Sequence changes in a nanobody against a Roseobacter Rap1a immunity protein domain-containing protein

Target sequence: MRVFIAATICVISYWTPNLTLSDTVMNARTLLDACTRVDIDWVNFCNGFMQAAHDQAVGLGLICVPSGTTRLELVETFDVLASRLIALEPTLGEEAGMDVAIIVLSDAYPCN

Starting nanobody (VHH): EVQLVESGGGLVQAGGSLRLSCVASGIKLEDHVMAWYRQPPGNERDWVATIKRDRTDYADSVKGRFTVSRDNAKNTLYLQMNSLEPEDTATYYCWDDEDDIWGQGTLVTVSS

In silico complex, binder last:
């Protein structure tokens, strides 16, 4: 399960050799804060980040997004699902934002 | 085809008020991040306000004087401008984030 994989990574990092994010990697909590803002600079940042996450997930065959889905819809999907995920498992907020974005988008837009 | 048409510009005395409209076709405004920009004569376009769903943000220079709003039934974005100053003289543009589309602009001239 995508949530369990992220939680397992956090648990493994605590009990295994130092798997930590570089301080230059945006974690999921920081990304979520950016994506829930309305000031234009953060809206632009979040749109670019989410576009990149979407494009990577499509290229890897992990998501199937319906034609006509807007960037705002992708961002709102991320905001809702990532908020719920981090509320249930707070350590997922320290995971890479790109990884959590791809995980929650994969849950929201499955390919079948 | 996505189109944005601004209107409501004109000549107004300092201290006056004006309401700009941006009528959209080809999209539902409520599903897009929308913004107002302005271009003073001889200068670059400056961000004025953003609306993302029901949340808004404003440039410091207009905060408290300008209000952005949306009428979903009319698919129209508004900019209410109060306490106008000569420095507010510019061509005002509405912008659609998803499509990166601008309207033709509407000129606002604020006289002393």

The site on this Rap1a domain-containing protein spanned helices and loops in two stretches, Cys35 to Asn47 and Thr70 to Asp79, mixing hydrophobic and charged side chains. The nanobody's CDR2 lay across target Val38, Leu72 and Glu76, its CDR3 met target Asn47 and Arg71, and its framework Trp47 covered target Ile40. Numbering is sequential along each chain and follows no antibody scheme.

All structures and binding effects described here were computed, not measured. Each variant was compared with the parent sequence, meaning the best design up to that point, and only improvements were carried forward.

1. Asp57 to Ser, in CDR2, was predicted to be beneficial. The aspartate had sat close to target Asp39, and serine kept the contacts with target Val38 and Asp39 while probably relieving repulsion between like charges. Binder Trp47, Thr50 and Trp95 also gained packing, although Lys52 lost a hydrogen bond to the target's Arg37 backbone. This variant became the parent sequence.

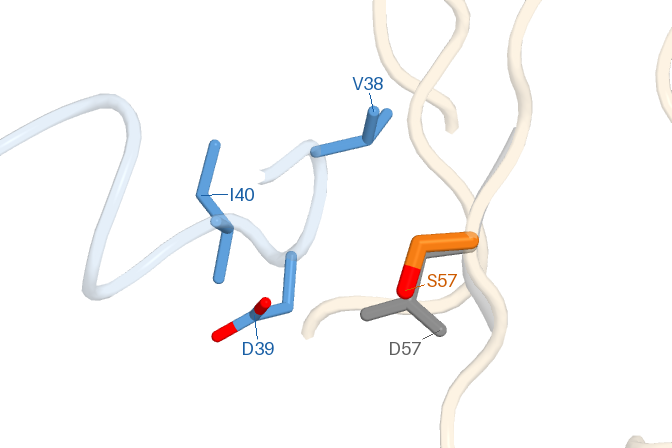
Asp57 to Ser beside target Val38, Asp39 and Ile40, with the old side chain gray, the new one orange and target residues blue. In every panel, a dashed line is a polar contact in that particular model; the text follows the consensus of the predictions, so the two can differ.

2. Leu29 to Ile, Ser57 to Ala, Asp97 to Asn and Asp99 to Ser were together predicted to be neutral. In CDR3, Asn97 gave up the salt bridge and hydrogen bond with target Arg71 but added a hydrogen bond to target Asn44. Ala57 kept serine's contacts, while Ile29 and Ser99 had no lasting ones. Gains and losses may have cancelled.

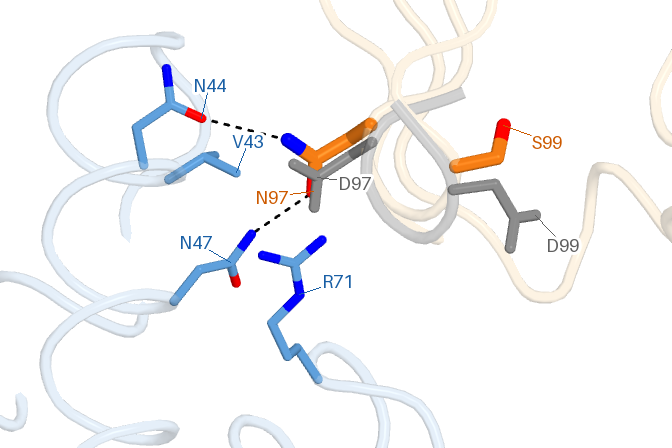
Asp97 to Asn and Asp99 to Ser, with target Val43, Asn44, Asn47 and Arg71.

3. With Arg53 to Asp, in CDR2, predicted affinity was lower. Arginine had rested against target Leu72 and formed a salt bridge with target Glu76. Aspartate lost both interactions and placed a negative charge near that glutamate, presumably turning attraction into repulsion.

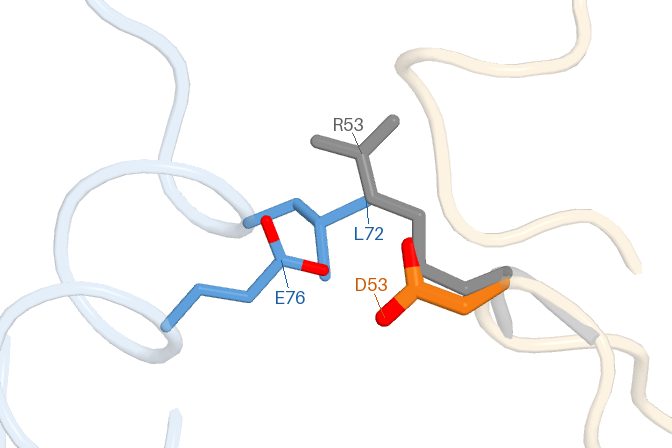
Arg53 to Asp, with target Leu72 and Glu76.

4. Glu30 to Met, Val33 to Gln, Arg55 to Met and Glu98 to Lys were computed to be highly unfavorable as a set. The variant could not be placed reliably on the target, so its contacts were unknown. Reversing the charge of Glu98, which had paired with target Arg71, was a plausible cause, but no mutation was isolated.

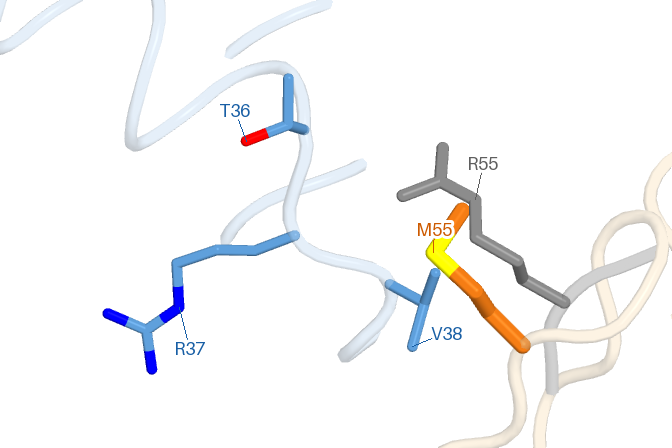
Arg55 to Met, with target Thr36, Arg37 and Val38.

5. Ser57 to Ala, this time alone, was predicted to stabilize the complex. Both residues touched target Val38 and Asp39, so the contacts did not explain the gain. A methyl group may suit the neighboring valine better than a hydroxyl, which is costly to remove from water. Ala57 entered the parent sequence.

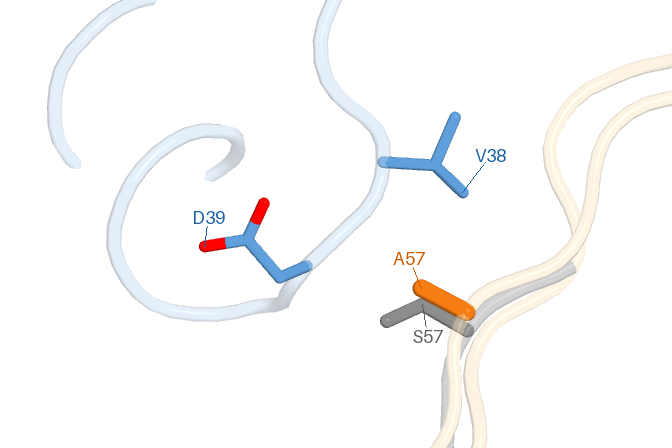
Ser57 to Ala, with target Val38 and Asp39.

6. Asp99 to Asn, in CDR3, left predicted binding about the same. Aspartate had only grazed target Arg71, and asparagine made no persistent contact, suggesting that this charge contributed little.

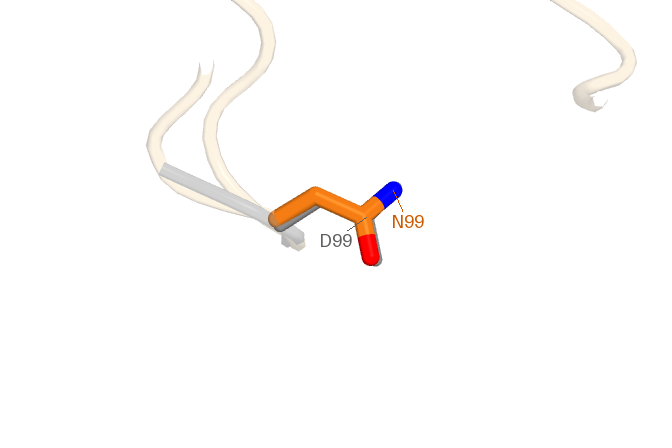
Asp99 to Asn, with no target residue near enough to be drawn.

7. Combining Asp31 to Leu, Arg53 to Lys, Thr56 to Ile and Asp97 to Leu made predicted binding much weaker. Lys53 still touched target Glu76 but lost the salt bridge and the contact with target Leu72. Leu97 exchanged hydrogen bonds to target Asn47 and Arg71 for hydrophobic contact with target Ile40 and Val43. Leu31 reached target Thr70 and Glu73, while Ile56 stayed peripheral. The new contacts apparently did not repay the losses, though no single mutation could be blamed.

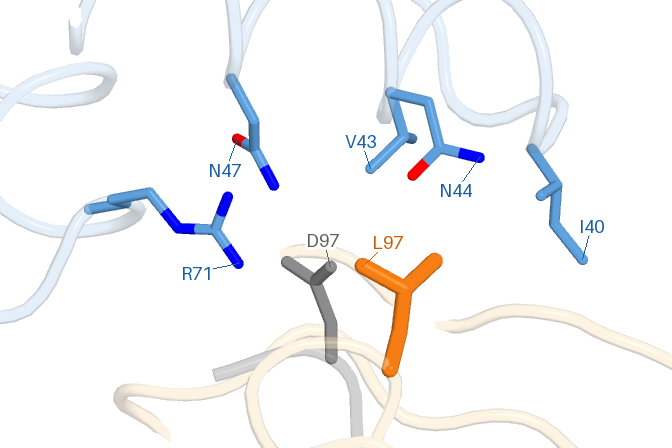
Asp97 to Leu, with target Ile40, Val43, Asn44, Asn47 and Arg71.

8. Arg55 to Val, in CDR2, was predicted to be deleterious. Valine stayed against target Val38 but could not reproduce arginine's hydrogen bond to the backbone of target Thr36. Either that loss or the arrival of a branched, nonpolar side chain could have mattered, and this variant alone could not distinguish them.

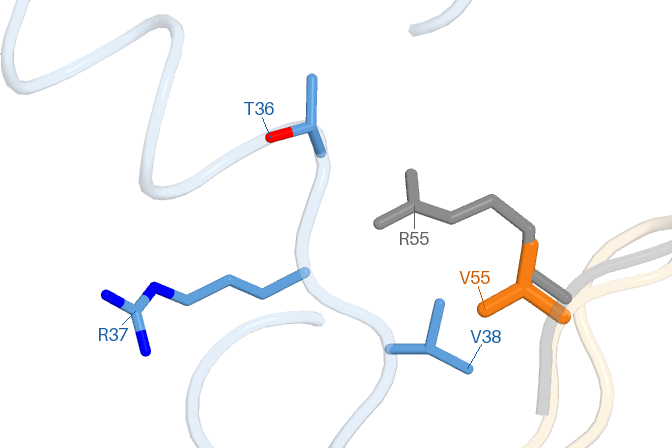
Arg55 to Val, with target Thr36, Arg37 and Val38.

9. On its own, Asp97 to Asn was predicted to be neutral. The amide preserved the hydrogen bond to target Asn47 and added one to target Asn44, while the residue's backbone still bonded to target Arg71. A similarly shaped polar group seemed sufficient here, with or without a charge.

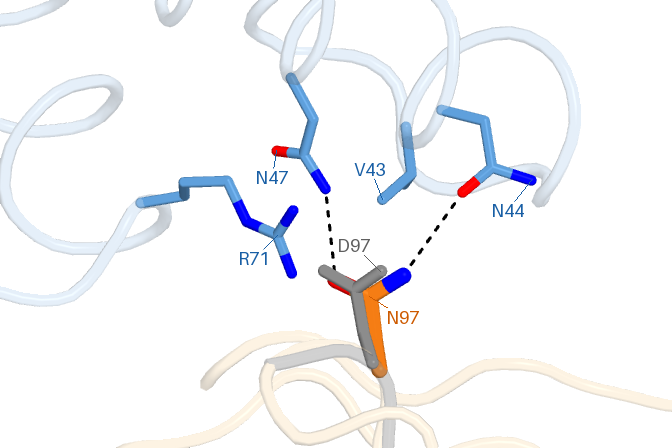
Asp97 to Asn, with target Val43, Asn44, Asn47 and Arg71.

10. Arg53 to Gly was predicted to destabilize the complex. Without a side chain, the position lost its salt bridge and scarcely reached target Leu72 and Glu76. Binder Asp31, Val33 and Lys52 picked up contacts, but these evidently did not compensate.

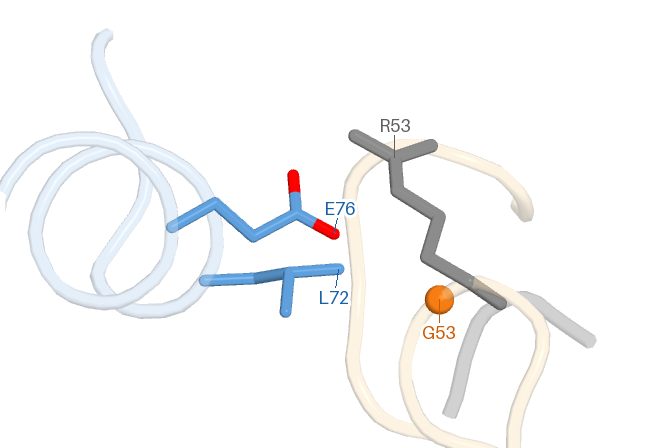
Arg53 to Gly, with target Leu72 and Glu76.

11. After Trp95 to Leu, in CDR3, predicted affinity was essentially unchanged. The smaller side chain no longer reached target Ile40, and binder Asp97 lost its hydrogen bond to target Asn47. Either these interactions mattered little, or new packing by binder Val33 and Glu98 offset them.

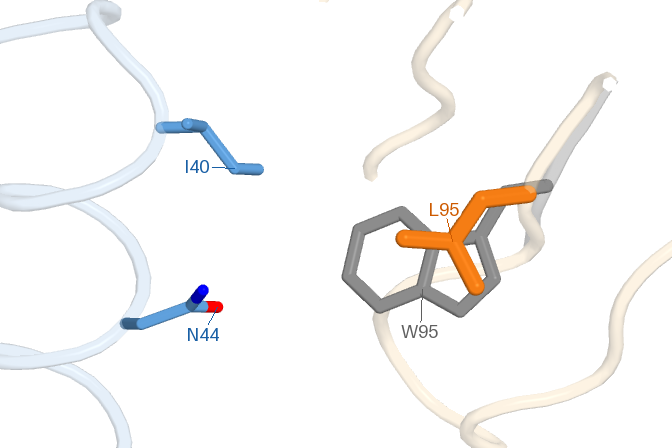
Trp95 to Leu, with target Ile40 and Asn44.

12. Thr50 to Tyr, Arg55 to Asn, Trp95 to Tyr and Glu98 to Asp were jointly predicted to be strongly deleterious. No trustworthy binding geometry emerged. Tyr50 might have crowded target Val38, or the shorter Asp98 might have fallen short of target Arg71, but both ideas remained conjecture.

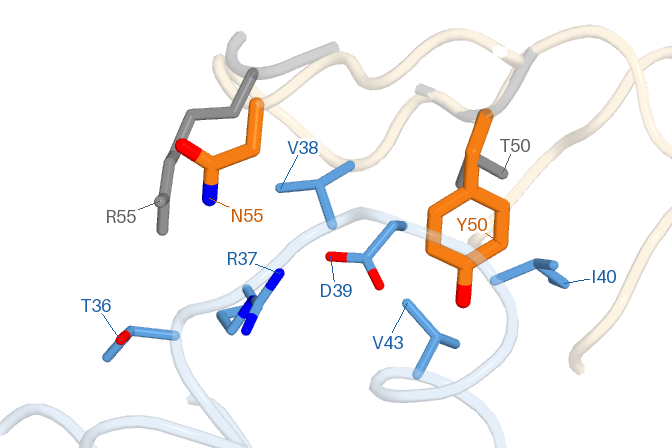
Arg55 to Asn and Thr50 to Tyr, laid onto the parent's pose, with target Thr36 through Ile40 and Val43.

13. Arg53 to Ile was computed to be unfavorable. Isoleucine maintained contact with target Leu72 and Glu76 but could not form a salt bridge. Although binder Arg55 now paired with that glutamate, the result suggested that hydrophobic bulk at position 53 could not replace arginine.

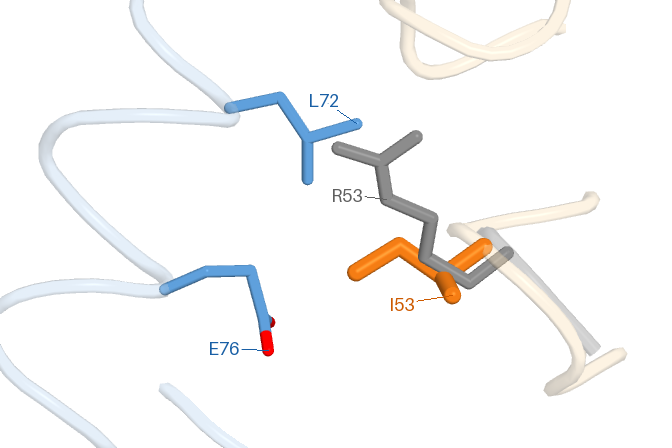
Arg53 to Ile, with target Leu72 and Glu76.

14. Arg55 to Asp was predicted to be neutral. Like valine, aspartate kept the contact with target Val38 and lost the hydrogen bond to target Thr36. Neither that bond nor the positive charge therefore seemed essential, and valine's penalty more likely reflected its shape or lack of polarity.

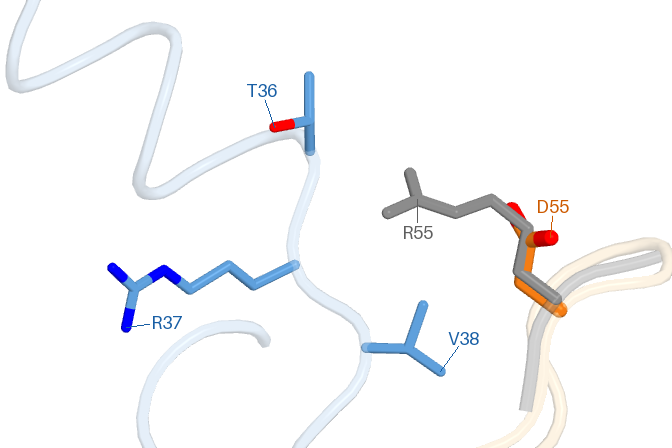
Arg55 to Asp, with target Thr36, Arg37 and Val38.

15. With Met34 to Ile, Lys52 to Arg, Asp99 to Asn and Asp100 to Glu, predicted affinity was higher. In CDR2, Arg52 retained lysine's contacts with target Cys35, Val38 and Leu72 and added a salt bridge to target Asp79. In CDR3, Glu100 formed a salt bridge with target Arg71, where aspartate had made no lasting contact. Ile34 and Asn99 stayed off the interface. Elsewhere, binder Thr50 gained a hydrogen bond to the target's Val38 backbone, while Trp95 left target Ile40 and the Glu98 backbone lost its bond to target Arg71. The longer reach of the charged side chains plausibly helped, though neither was tested alone. All four mutations joined the parent sequence.

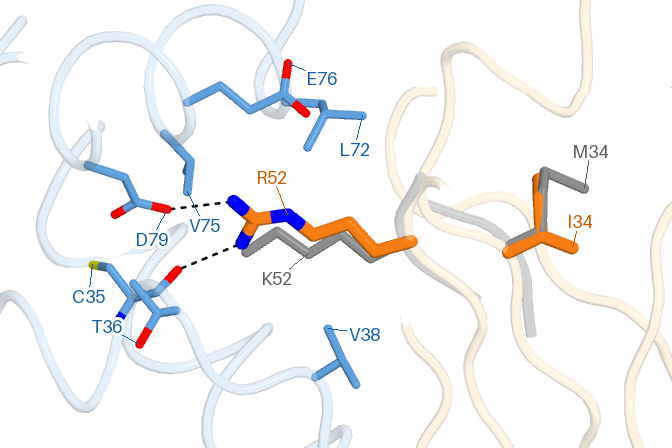
Lys52 to Arg and Met34 to Ile, with target residues including Cys35, Val38, Leu72 and Asp79.

16. Thr56 to Ser, in CDR2, had little effect on predicted binding. Both side chains only brushed target Val38, so the missing methyl group probably had little to do. Binder Thr50 lost its hydrogen bond and Val33 gained contact with target Leu72. The parent sequence kept threonine.

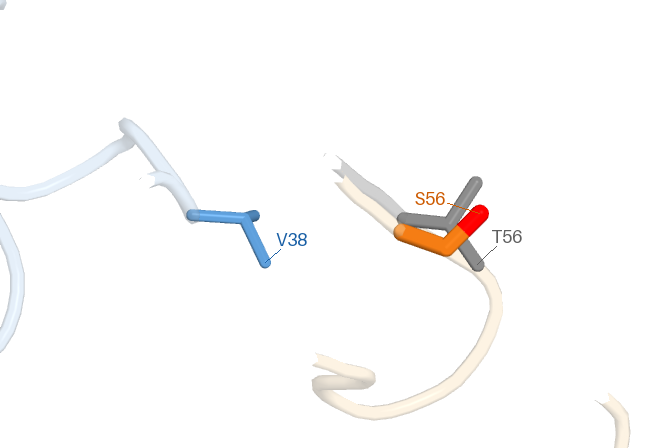
Thr56 to Ser, with target Val38.

17. Arg53 to Thr gave weaker predicted binding. The short side chain hardly reached target Leu72 or Glu76, and binder Thr50 lost its hydrogen bond. Binder Arg52 and Arg55 both paired with the glutamate instead, apparently without making up for Arg53.

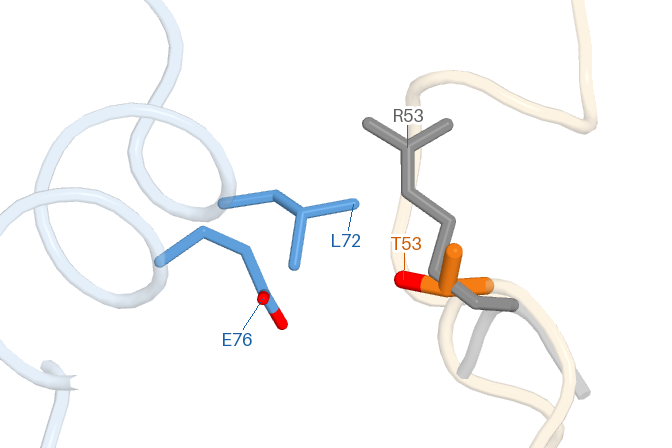
Arg53 to Thr, with target Leu72 and Glu76.

18. Arg53 to Tyr was predicted to destabilize the complex severely. The ring lay against target Leu72 and Glu76 without a salt bridge, binder Arg52 paired with that glutamate, and Thr50 again lost its hydrogen bond. The missing charge probably contributed, but the contacts did not explain why the penalty was so large.

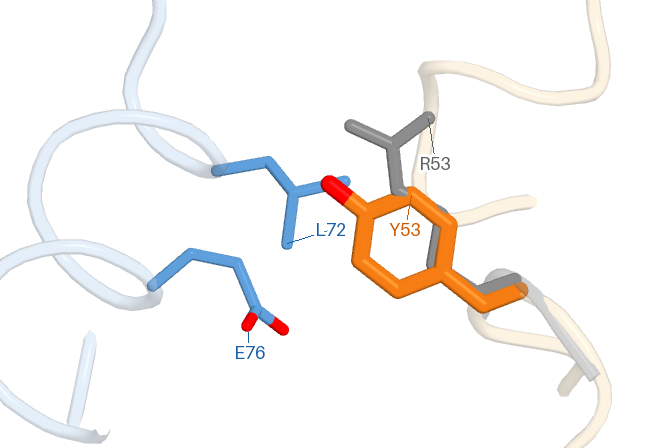
Arg53 to Tyr, with target Leu72 and Glu76.

The best design was variant 15, which differed from the start by Met34 to Ile, Lys52 to Arg, Asp57 to Ala, Asp99 to Asn and Asp100 to Glu. Its predicted binding was much stronger than that of the starting nanobody, and its interface was modelled with confidence.

Final sequence: EVQLVESGGGLVQAGGSLRLSCVASGIKLEDHVIAWYRQPPGNERDWVATIRRDRTAYADSVKGRFTVSRDNAKNTLYLQMNSLEPEDTATYYCWDDENEIWGQGTLVTVSS

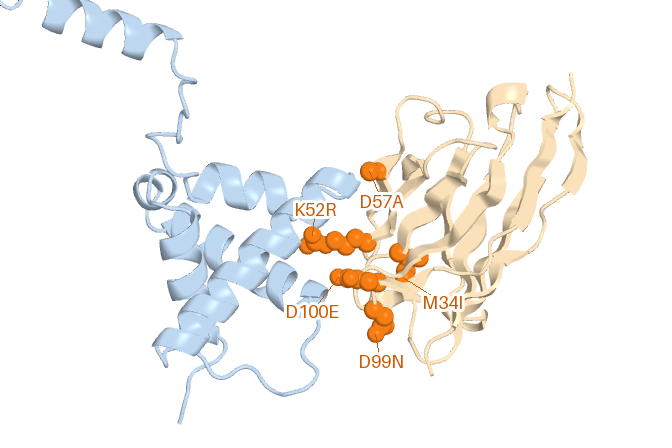
The final complex, with the target pale blue, the binder pale orange and side chains that differ from the start as orange spheres.

Overall, the predictions favored a binder that matched the target's charges around its hydrophobic residues. The clearest requirement was Arg53, lying across target Leu72 and pairing with target Glu76, since acidic, tiny, aliphatic, polar and aromatic replacements all lowered predicted affinity. Position 57 favored a small, uncharged side chain beside target Val38 and Asp39, with alanine ahead of serine and serine ahead of aspartate. Long charged residues, Arg52 facing target Asp79 and Glu100 facing target Arg71, were favored as part of a group.

Binder Trp47, Thr50 and Glu98 also supported the modelled interface, but were never varied alone. Position 97 accepted either aspartate or asparagine as a hydrogen-bonding partner, position 55 accepted arginine or aspartate, and positions 56, 95 and 99 tolerated the single mutations tried. The predictions argued against placing acids beside target Asp39 or Glu76, against valine at position 55 and, more tentatively, against changing several polar contact residues at once.